The target is peroxisomal membrane protein 11A-like from Asteroidea.

Target sequence: MSQHQQTLLRNFIKFTSYTEGRDKLYRVTQYASRFLLWYYTNYGGPKNTVQTVQNLESAVTTSRKLFRMFRSAEFAQKAMDMLALTDDVQRLLTVIGYSGKALWLLVDHLIWFGKTDIYSVDTKKWSQRSAWCWLIALVSLTLNDLRKIQLLARRAADMQRAGTIKSMQGAELQRDIQKAHLQLIIDASDLLIPLSVLGYVSKGWGALGGVVSSVVAIHVVWNKNVHGQ

Starting nanobody, numbered sequentially along the chain: QVQLVESGGGLVQPGGSLRLSCAASGITSNDYRMGWYRQAPGKQRELVARSNSGGKTVYADSVKGRFTISRDNDKSTVYLQMNSLKPEDTAVYYCNIEEFYDDPHEVDESWGQGTQVTVSS

Here is the predicted structure of the unmutated complex.
């Protein structure tokens, strides 16, 4: 095995050693599988291939459910942490965003009680309500991404006027701007998902949104955990 | 979209039996439940029987002991065996499927066109 191949393998092992990295790989697989199933439903596909993709989607979704078990609490904590932000606009948008995600994930347990017939729950109704919660959260977080880019752009202009844009702090600012743009793509792409649940776009567009957001998220997590950025 | 094809309805005398079947195509989730609803003229659609993905069955009180739901997962088909039919069972019977997806919490619901069941002398 070449030195290049050993380096790639080592970096991949490091990436997958974090729960974050494994989750994004599973997420890409999940949404890619959903896109393929939508495609095969509309255009036909080999029965064995469709069954394999169904089983893969189900296995990956089940695996992700265990890792999601405490994410509602994680997003609730994030919402409380955002109360300390000094910018009023960012504070409002992030509190709405993370609170909505917490509620969205909490409804997952209610739907589970309904679909297993443990309790009489209108699973379609609650699915629609959770999709609205998620949509509102994503709109709020997307607007926050835009606000963050605006604020960082002002700082970049100030540093350029001061002649400090090439400093270590200027390099850090440019990385922060890049991260904010990538986060904007992630959140905006994810908007397609609750829109598809609500019936405003096709399931194919929803699945494509999930693939795009997950691939970009892999790039962000790889840079963070493999390269320290 | 899931497509549902119902069959087996008709006219029968009180005390008779019918067997409804519903074949589904285009299912994209391994986690789904299928069931039968009915709607009599001037009344709201009501659940008759449902079979969930884990094999648990639910029946309306008015049909317990008389109706049996069963499911052939290989053929994506659900059956409703209706015994000891009464005039109040007269209705249009609709097949229903709910597909469940996790992350997002999505429920996709589809309905058949319905099959008439008439119980009269």
């Amino acid at each position: 095995m070449s030195q290049h191949q050993q380096t790639l393998l080592r970096n991949f092992i490091k990436f997958t050693s974090y729960t974050e990295g494994r989750d994004k790989l599973y997420r890409v697989t999940q949404y890619a599988s959903r896109f393929l199933l939508w495609y095969y439903t509309n255009y036909g596909g080999p029965k064995n291939t469709v069954q394999t993709v169904q089983n893969l989607e189900s296995a990956v979704t089940t695996s992700r459910k265990l890792f999601r078990m405490f994410r509602s609490a994680e997003f609730a904590q994030k919402a409380m942490d955002m109360l300390a932000l000094t910018d009023d606009v960012q504070r409002l948008l992030t509190v709405i965003g993370y609170s909505g995600k917490a509620l969205w994930l909490l409804v997952d347990h209610l739907i589970w009680f309904g679909k297993t017939d443990i309790y009489s729950v209108d699973t379609k109704k609650w699915s629609q309500r959770s999709a609205w919660c998620w949509l509102i959260a994503l709109v709020s977080l997307t607007l926050n991404d835009l606000r963050k880019i605006q604020l960082l752009a002002r700082r970049a202009a100030d540093m350029q006027r001061a002649g400090t844009i090439k400093s270590m702090q200027g390099a850090e600012l440019q990385r922060d701007i890049q991260k904010a743009h990538l986060q904007l793509i992630i959140d905006a792409s994810d908007l397609l998902i609750p829109l598809s649940v609500l019936g405003y776009v096709s399931k194919g567009w929803g699945a494509l949104g999930g693939v795009v957001s997950s691939v970009v998220a892999i790039h962000v997590v790889w840079n963070k955990n493999v390269h320290g950025q | 979209q899931v497509q549902l094809v119902e069959s087996g309805g008709g006219l029968v005398q009180p005390g008779g039996s019918l067997r409804l079947s519903c074949a589904a195509s285009g299912i994209t989730s391994n986690d789904y439940r299928m069931g039968w609803y009915r709607q009599a003229p001037g009344k709201q659609r009501e659940l008759v029987a449902r079979s969930n993905s884990g094999g648990k069955t639910v029946y309306a009180d008015s049909v317990k002991g008389r109706f049996t739901i069963s499911r052939d997962n290989d053929k994506s088909t659900v059956y409703l065996q209706m015994n000891s039919l009464k005039p109040e069972d007269t209705a249009v019977y609709y097949c229903n499927i709910e597909e469940f997806y996790d992350d997002p919490h999505e429920v996709d619901e589809s309905w058949g066109q319905g099959t008439q069941v008439t119980v009269s002398s």

All structures and effects described here come from computed predictions, not from measurements.

## Mutant 1: D31->Q

Binder D31, in CDR1, lies against target K115 and forms a salt bridge with it. Should D31->Q be a priority when choosing binders to make?

Result: No, predicted binding falls sharply. No reliable pose emerges, probably because neutral glutamine cannot replace the charge pairing.

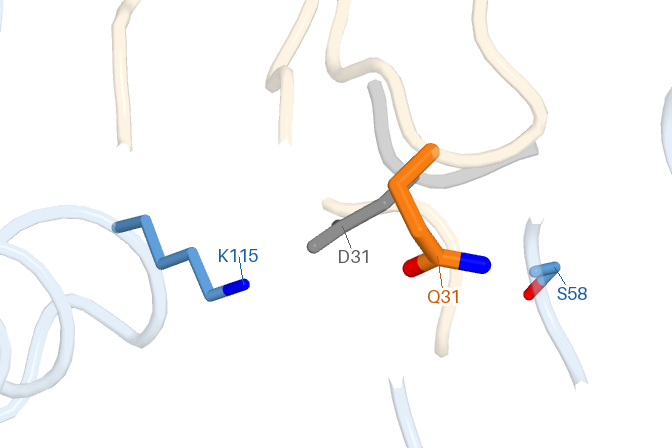
D31->Q overlaid on the earlier pose near target S58 and K115, with the old side chain gray, the new one orange and target residues blue. Each close-up shows one of several predicted models, with close polar atoms joined by dashes; the text follows the consensus of the predictions, so the two can differ.

## Mutant 2: V107->A

Binder V107, in CDR3, nestles against target T123, K124 and S127, with backbone hydrogen bonds to the last two. Would V107->A be worth keeping?

Result: No, modelled binding declines steeply, and the pose becomes uncertain. Alanine could make the same backbone bonds, so valine's extra bulk is the likely loss.

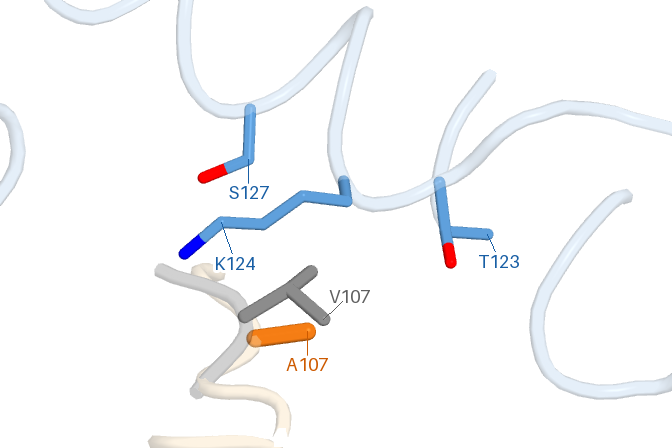
V107->A overlaid on the earlier pose, with target T123, K124 and S127.

## Mutant 3: Y101->W and D103->Q

In CDR3, binder Y101 rests on target R34. Binder D103 forms a salt bridge with target R64, touches R68 and makes backbone hydrogen bonds to Q30, Y31 and R34. What do Y101->W and D103->Q do to binding strength?

Result: Predicted strength increases, and this becomes the working design. W101 reaches target L37 and E57 as well as R34. Q103 gives up the salt bridge and the R34 bond, but hydrogen-bonds to target R68 and touches T61 and K65. The larger ring may cover the helical surface better, though neither edit is tested alone.

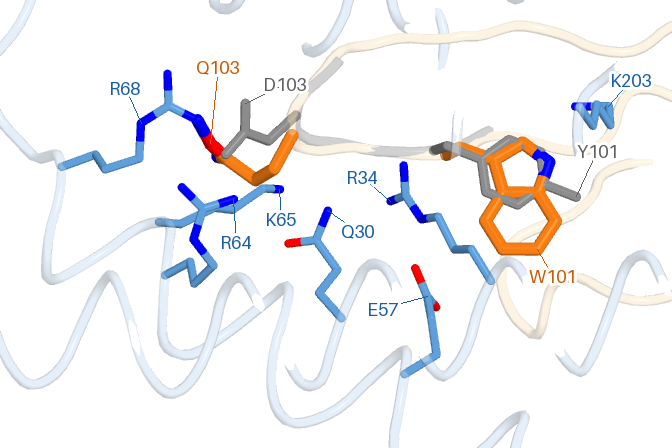
Y101->W and D103->Q among target Q30, R34, E57, R64, K65 and R68.

## Mutant 4: R33->G

Binder R33, in CDR1, forms a salt bridge with target D117 and hydrogen-bonds to the backbone of G114. How does R33->G affect the bound state?

Result: It is predicted to be strongly destabilised, with no dependable pose. Glycine has no side chain to make either contact, which probably releases this anchor.

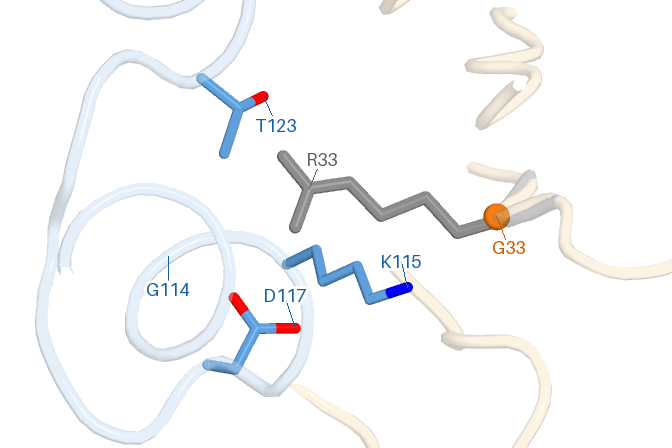
R33->G overlaid on the earlier pose, with target G114, K115, D117 and T123.

## Mutant 5: D102->Q and D108->S

In CDR3, binder D102 pairs with target K65, touches T61, bonds through its backbone to R34 and sits near the like-charged target D108. The binder's own D108 pairs with target K203. Do D102->Q and D108->S deserve priority?

Result: No, expected binding drops greatly, and the binder cannot be placed reliably. Both edits remove salt bridges, and either could be responsible.

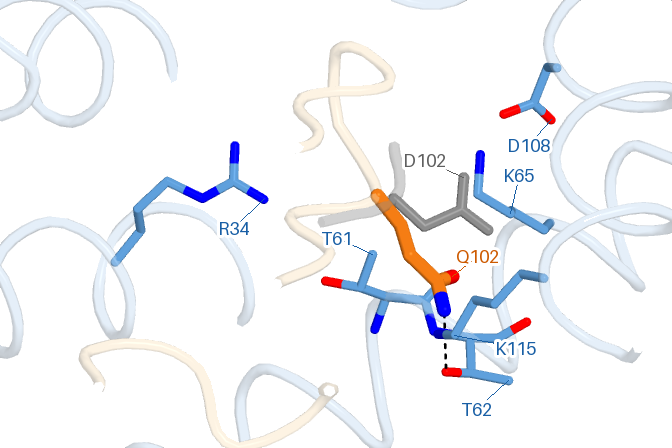
D102->Q near target R34, T61, K65 and D108.

## Mutant 6: F100->Q

Binder F100, in CDR3, presses against target K115 and T123. If F100->Q were adopted, would it be worth keeping?

Result: No, predicted binding declines severely, leaving no trustworthy pose. The ring likely covers the nonpolar parts of those side chains in a way that flexible, polar glutamine cannot.

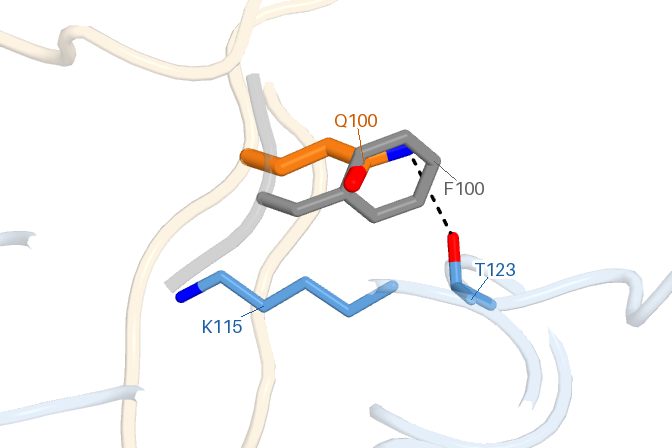
F100->Q beside target K115 and T123.

## Mutant 7: D102->S

Binder D102 still contacts target R34, T61 and K65, close to target D108. What is the impact of D102->S alone on binding strength?

Result: Modelled strength increases, and the edit joins the working design. S102 keeps only the backbone bond to target R34, while binder H105 and V107 gain backbone bonds to target D108 and S127, respectively. A small neutral residue may relieve repulsion and let the loop settle. The K65 salt bridge appears dispensable, which points to D108->S or glutamine's size in mutant 5.

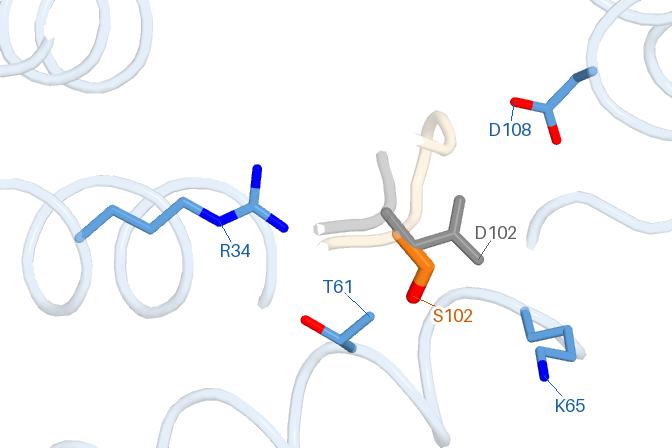
D102->S near target R34, T61, K65 and D108.

## Mutant 8: R33->D

Binder R33 holds target D117 and the backbone of G114. How would you characterise the effect of R33->D on the bound state?

Result: The computed complex is heavily destabilised and has no clear arrangement. Aspartate is probably too short for arginine's contacts, and it brings negative charge toward target D117.

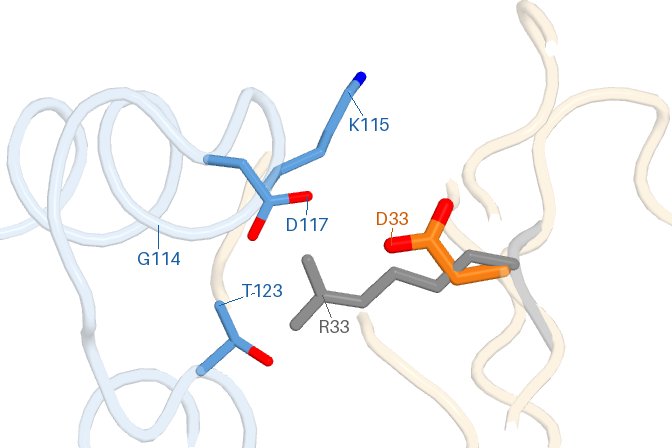
R33->D overlaid on the earlier pose, with target G114, K115, D117 and T123.

## Mutant 9: T28->F and P104->F

Binder T28, in CDR1, touches target T41 and bonds through its backbone to Q54. Binder P104, in CDR3, sits against target W104 and W134. Should T28->F with P104->F be prioritised?

Result: No, predicted binding falls a long way. F28 adds target L37 and V50, but F104 leaves the tryptophans for target K65, D108, W112 and K115. Binder S102 and Q103 lose backbone bonds to target R34 and Q30. Replacing the compact proline may distort CDR3, although F28 could also contribute.

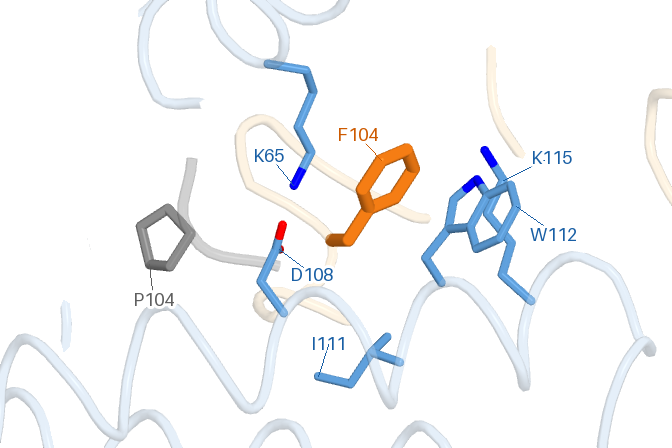
P104->F near target K65, D108, W112 and K115, with the old binder overlaid on the new pose.

## Mutant 10: D31->Q

In the current working design, binder D31 contacts target K115 only through its salt bridge. Would D31->Q be worth keeping in this setting?

Result: No, expected binding again declines sharply, without a credible pose. The same outcome in two backgrounds suggests that the charge itself matters.

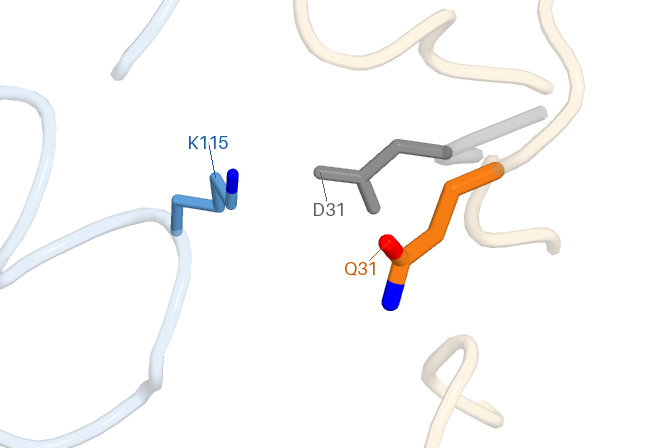
D31->Q overlaid on the earlier pose, with target K115.

## Mutant 11: W101->D

Binder W101 spans target R34, L37 and E57. How does W101->D change binding strength?

Result: Predicted strength decreases greatly, and the pose is unresolved. Aspartate might pair with target R34, but it likely offers too little surface for L37 and may repel E57.

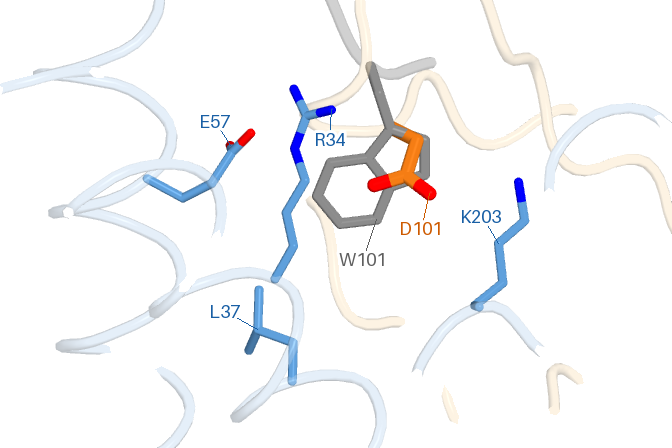
W101->D overlaid on the earlier pose, with target R34, L37 and E57.

## Mutant 12: T28->V and W101->F

Binder T28 contacts target T41 and Q54, while binder W101 covers target R34, L37 and E57. What do T28->V and W101->F do to the bound state?

Result: It is destabilised in the prediction. V28 keeps the Q54 bond and trades target T41 for L37, while F101 only grazes target R34 and E57. Reduced ring coverage is a plausible cause, but the edits are not separated.

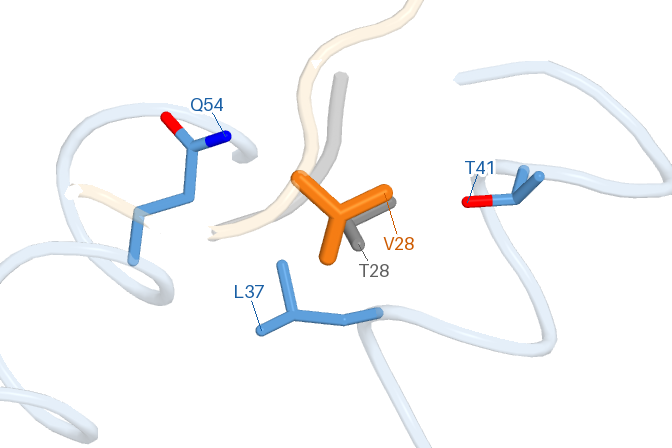
T28->V near target L37, T41 and Q54.

## Mutant 13: H105->W

Binder H105, in CDR3, hydrogen-bonds to target D108 and lies against it, I111 and W112. Should H105->W move up the list to make?

Result: No, modelled binding falls. W105 keeps those neighbours and adds target K115, but its hydrogen bonding to D108 is reduced to a bond with that residue's backbone. Binder V107 also loses its bond to target S127. The larger ring may crowd a site that favours polar contacts.

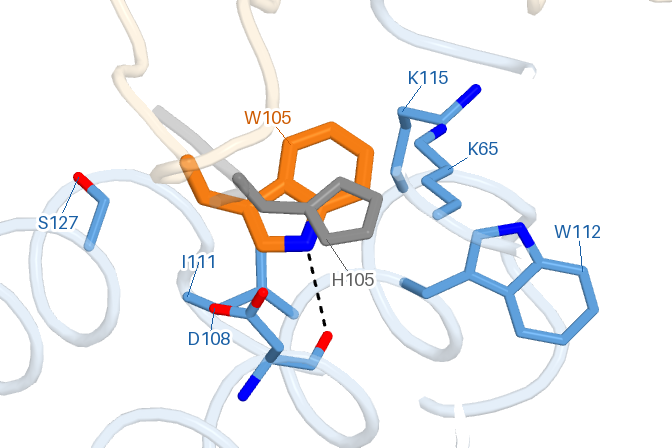
H105->W among target D108, I111, W112, K115 and S127.

## Mutant 14: T57->L and H105->N

Binder T57, in CDR2, makes no lasting target contact, and binder H105 sits by target D108, I111 and W112. Would T57->L and H105->N be worth adopting?

Result: Yes, predicted binding improves, and both enter the working design. N105 hydrogen-bonds to target S127, S130 and the backbones of W104 and D108, while touching target V107 and I111. Binder S102 shifts from target R34 to E57. The small amide probably fits this helical site better. L57 makes no lasting contact either, but an indirect contribution remains possible.

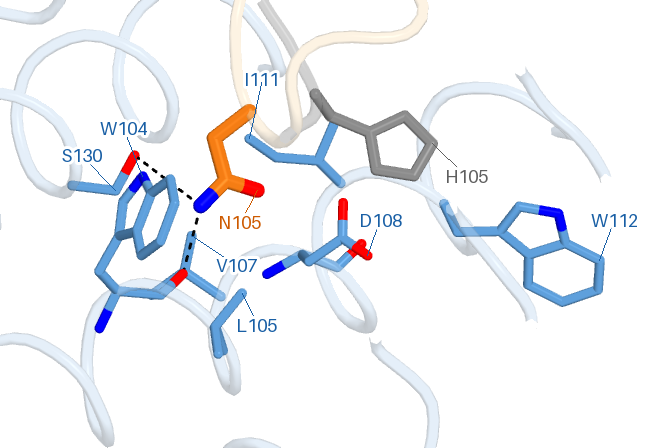
H105->N among target W104, V107, D108, I111 and S130.

## Mutant 15: S102->V and V107->F

Binder S102 now hydrogen-bonds to target E57 and T61 and touches Q30. Binder V107 fits against target T123, K124 and S127. What impact do S102->V and V107->F have on binding strength?

Result: Computed strength decreases steeply, and no convincing pose remains. Valine lacks serine's hydroxyl, and phenylalanine may be too large for position 107. Either could explain the drop.

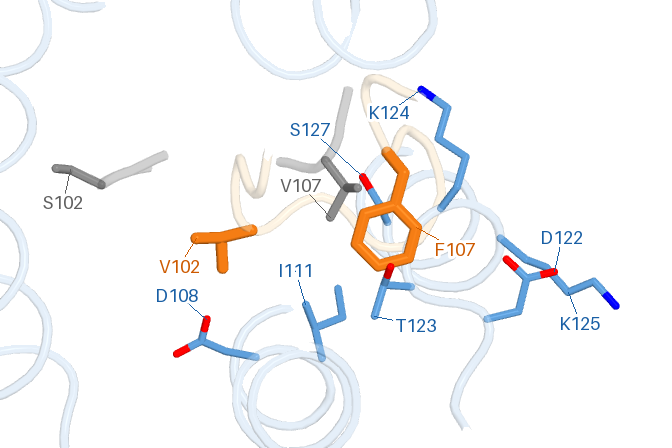
S102->V and V107->F overlaid on the earlier pose, with target D108, I111, T123, K124 and S127.

## Mutant 16: R50->I and D108->N

Binder R50, in CDR2, forms a salt bridge with target D117, and binder D108 forms one with target K203. How does the bound state respond to R50->I and D108->N?

Result: It is predicted to be greatly destabilised, with the binder's placement uncertain. Losing the charge pairs is the likely cause, though their separate shares are unknown.

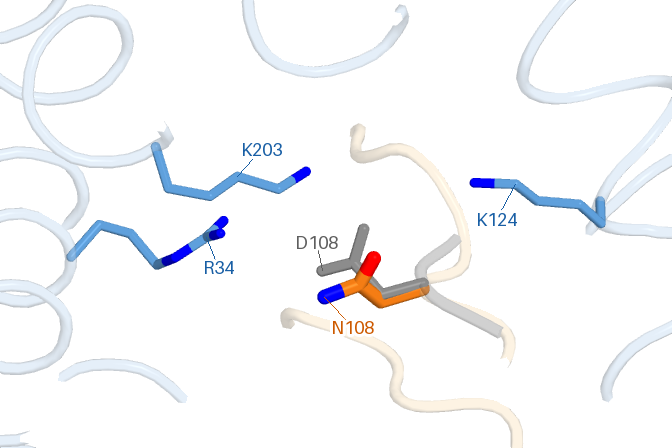
D108->N overlaid on the earlier pose, with target R34, K124 and K203.

## Mutant 17: R33->N

Binder R33 now hydrogen-bonds to target T123, besides holding G114 and D117. Is R33->N a mutant to prioritise?

Result: No, predicted binding falls sharply. N33 merely brushes target K115. Together with the glycine and aspartate mutants, this suggests the position needs arginine's reach and positive charge.

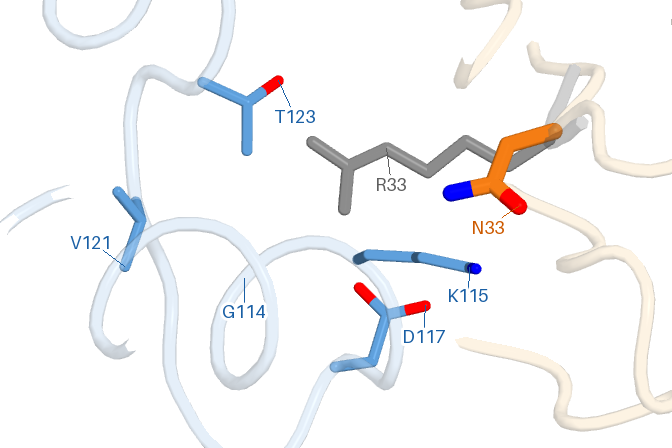
R33->N near target G114, K115, D117 and T123.

## What this target favours

The best design is mutant 14, carrying T57->L, Y101->W, D102->S, D103->Q and H105->N. It is predicted to bind far better than the starting nanobody, with a confidently modelled interface.

Final sequence: QVQLVESGGGLVQPGGSLRLSCAASGITSNDYRMGWYRQAPGKQRELVARSNSGGKLVYADSVKGRFTISRDNDKSTVYLQMNSLKPEDTAVYYCNIEEFWSQPNEVDESWGQGTQVTVSS

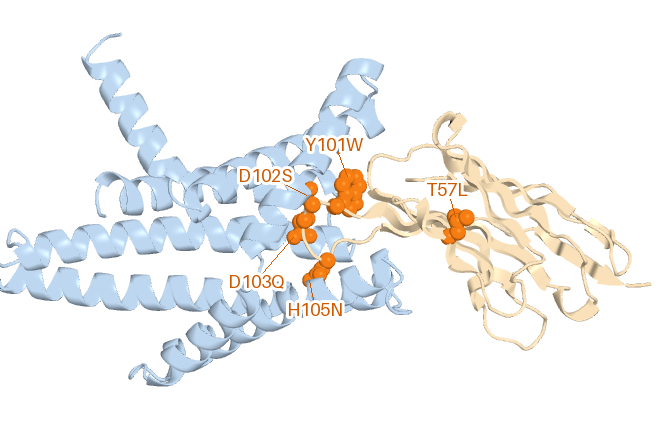
The final complex, with the target pale blue, the binder pale orange and side chains changed from the start as orange spheres.

The predictions favour keeping the charged anchors: binder D31 against target K115, and binder R33 against target D117. Binder R50 and D108, which pair with target D117 and K203, also look worth retaining, although they were changed only alongside other edits.

In CDR3, they favour an aromatic ring at binder position 100 against target K115, tryptophan at 101 across target R34, L37 and E57, and valine at 107 against target T123, K124 and S127. Small polar side chains suit binder positions 102 and 105, with serine bonding to target E57 and T61 and asparagine to target S130 and nearby backbone. Binder Q103 and P104 belong to the favoured loop, but neither was tested alone.

The predictions argue against neutralising or reversing the anchors, putting polar residues in place of the rings at binder 100 and 101, or shrinking binder V107. They also disfavour a bulky ring at binder 105 and, on evidence from paired edits only, at 104 and 107.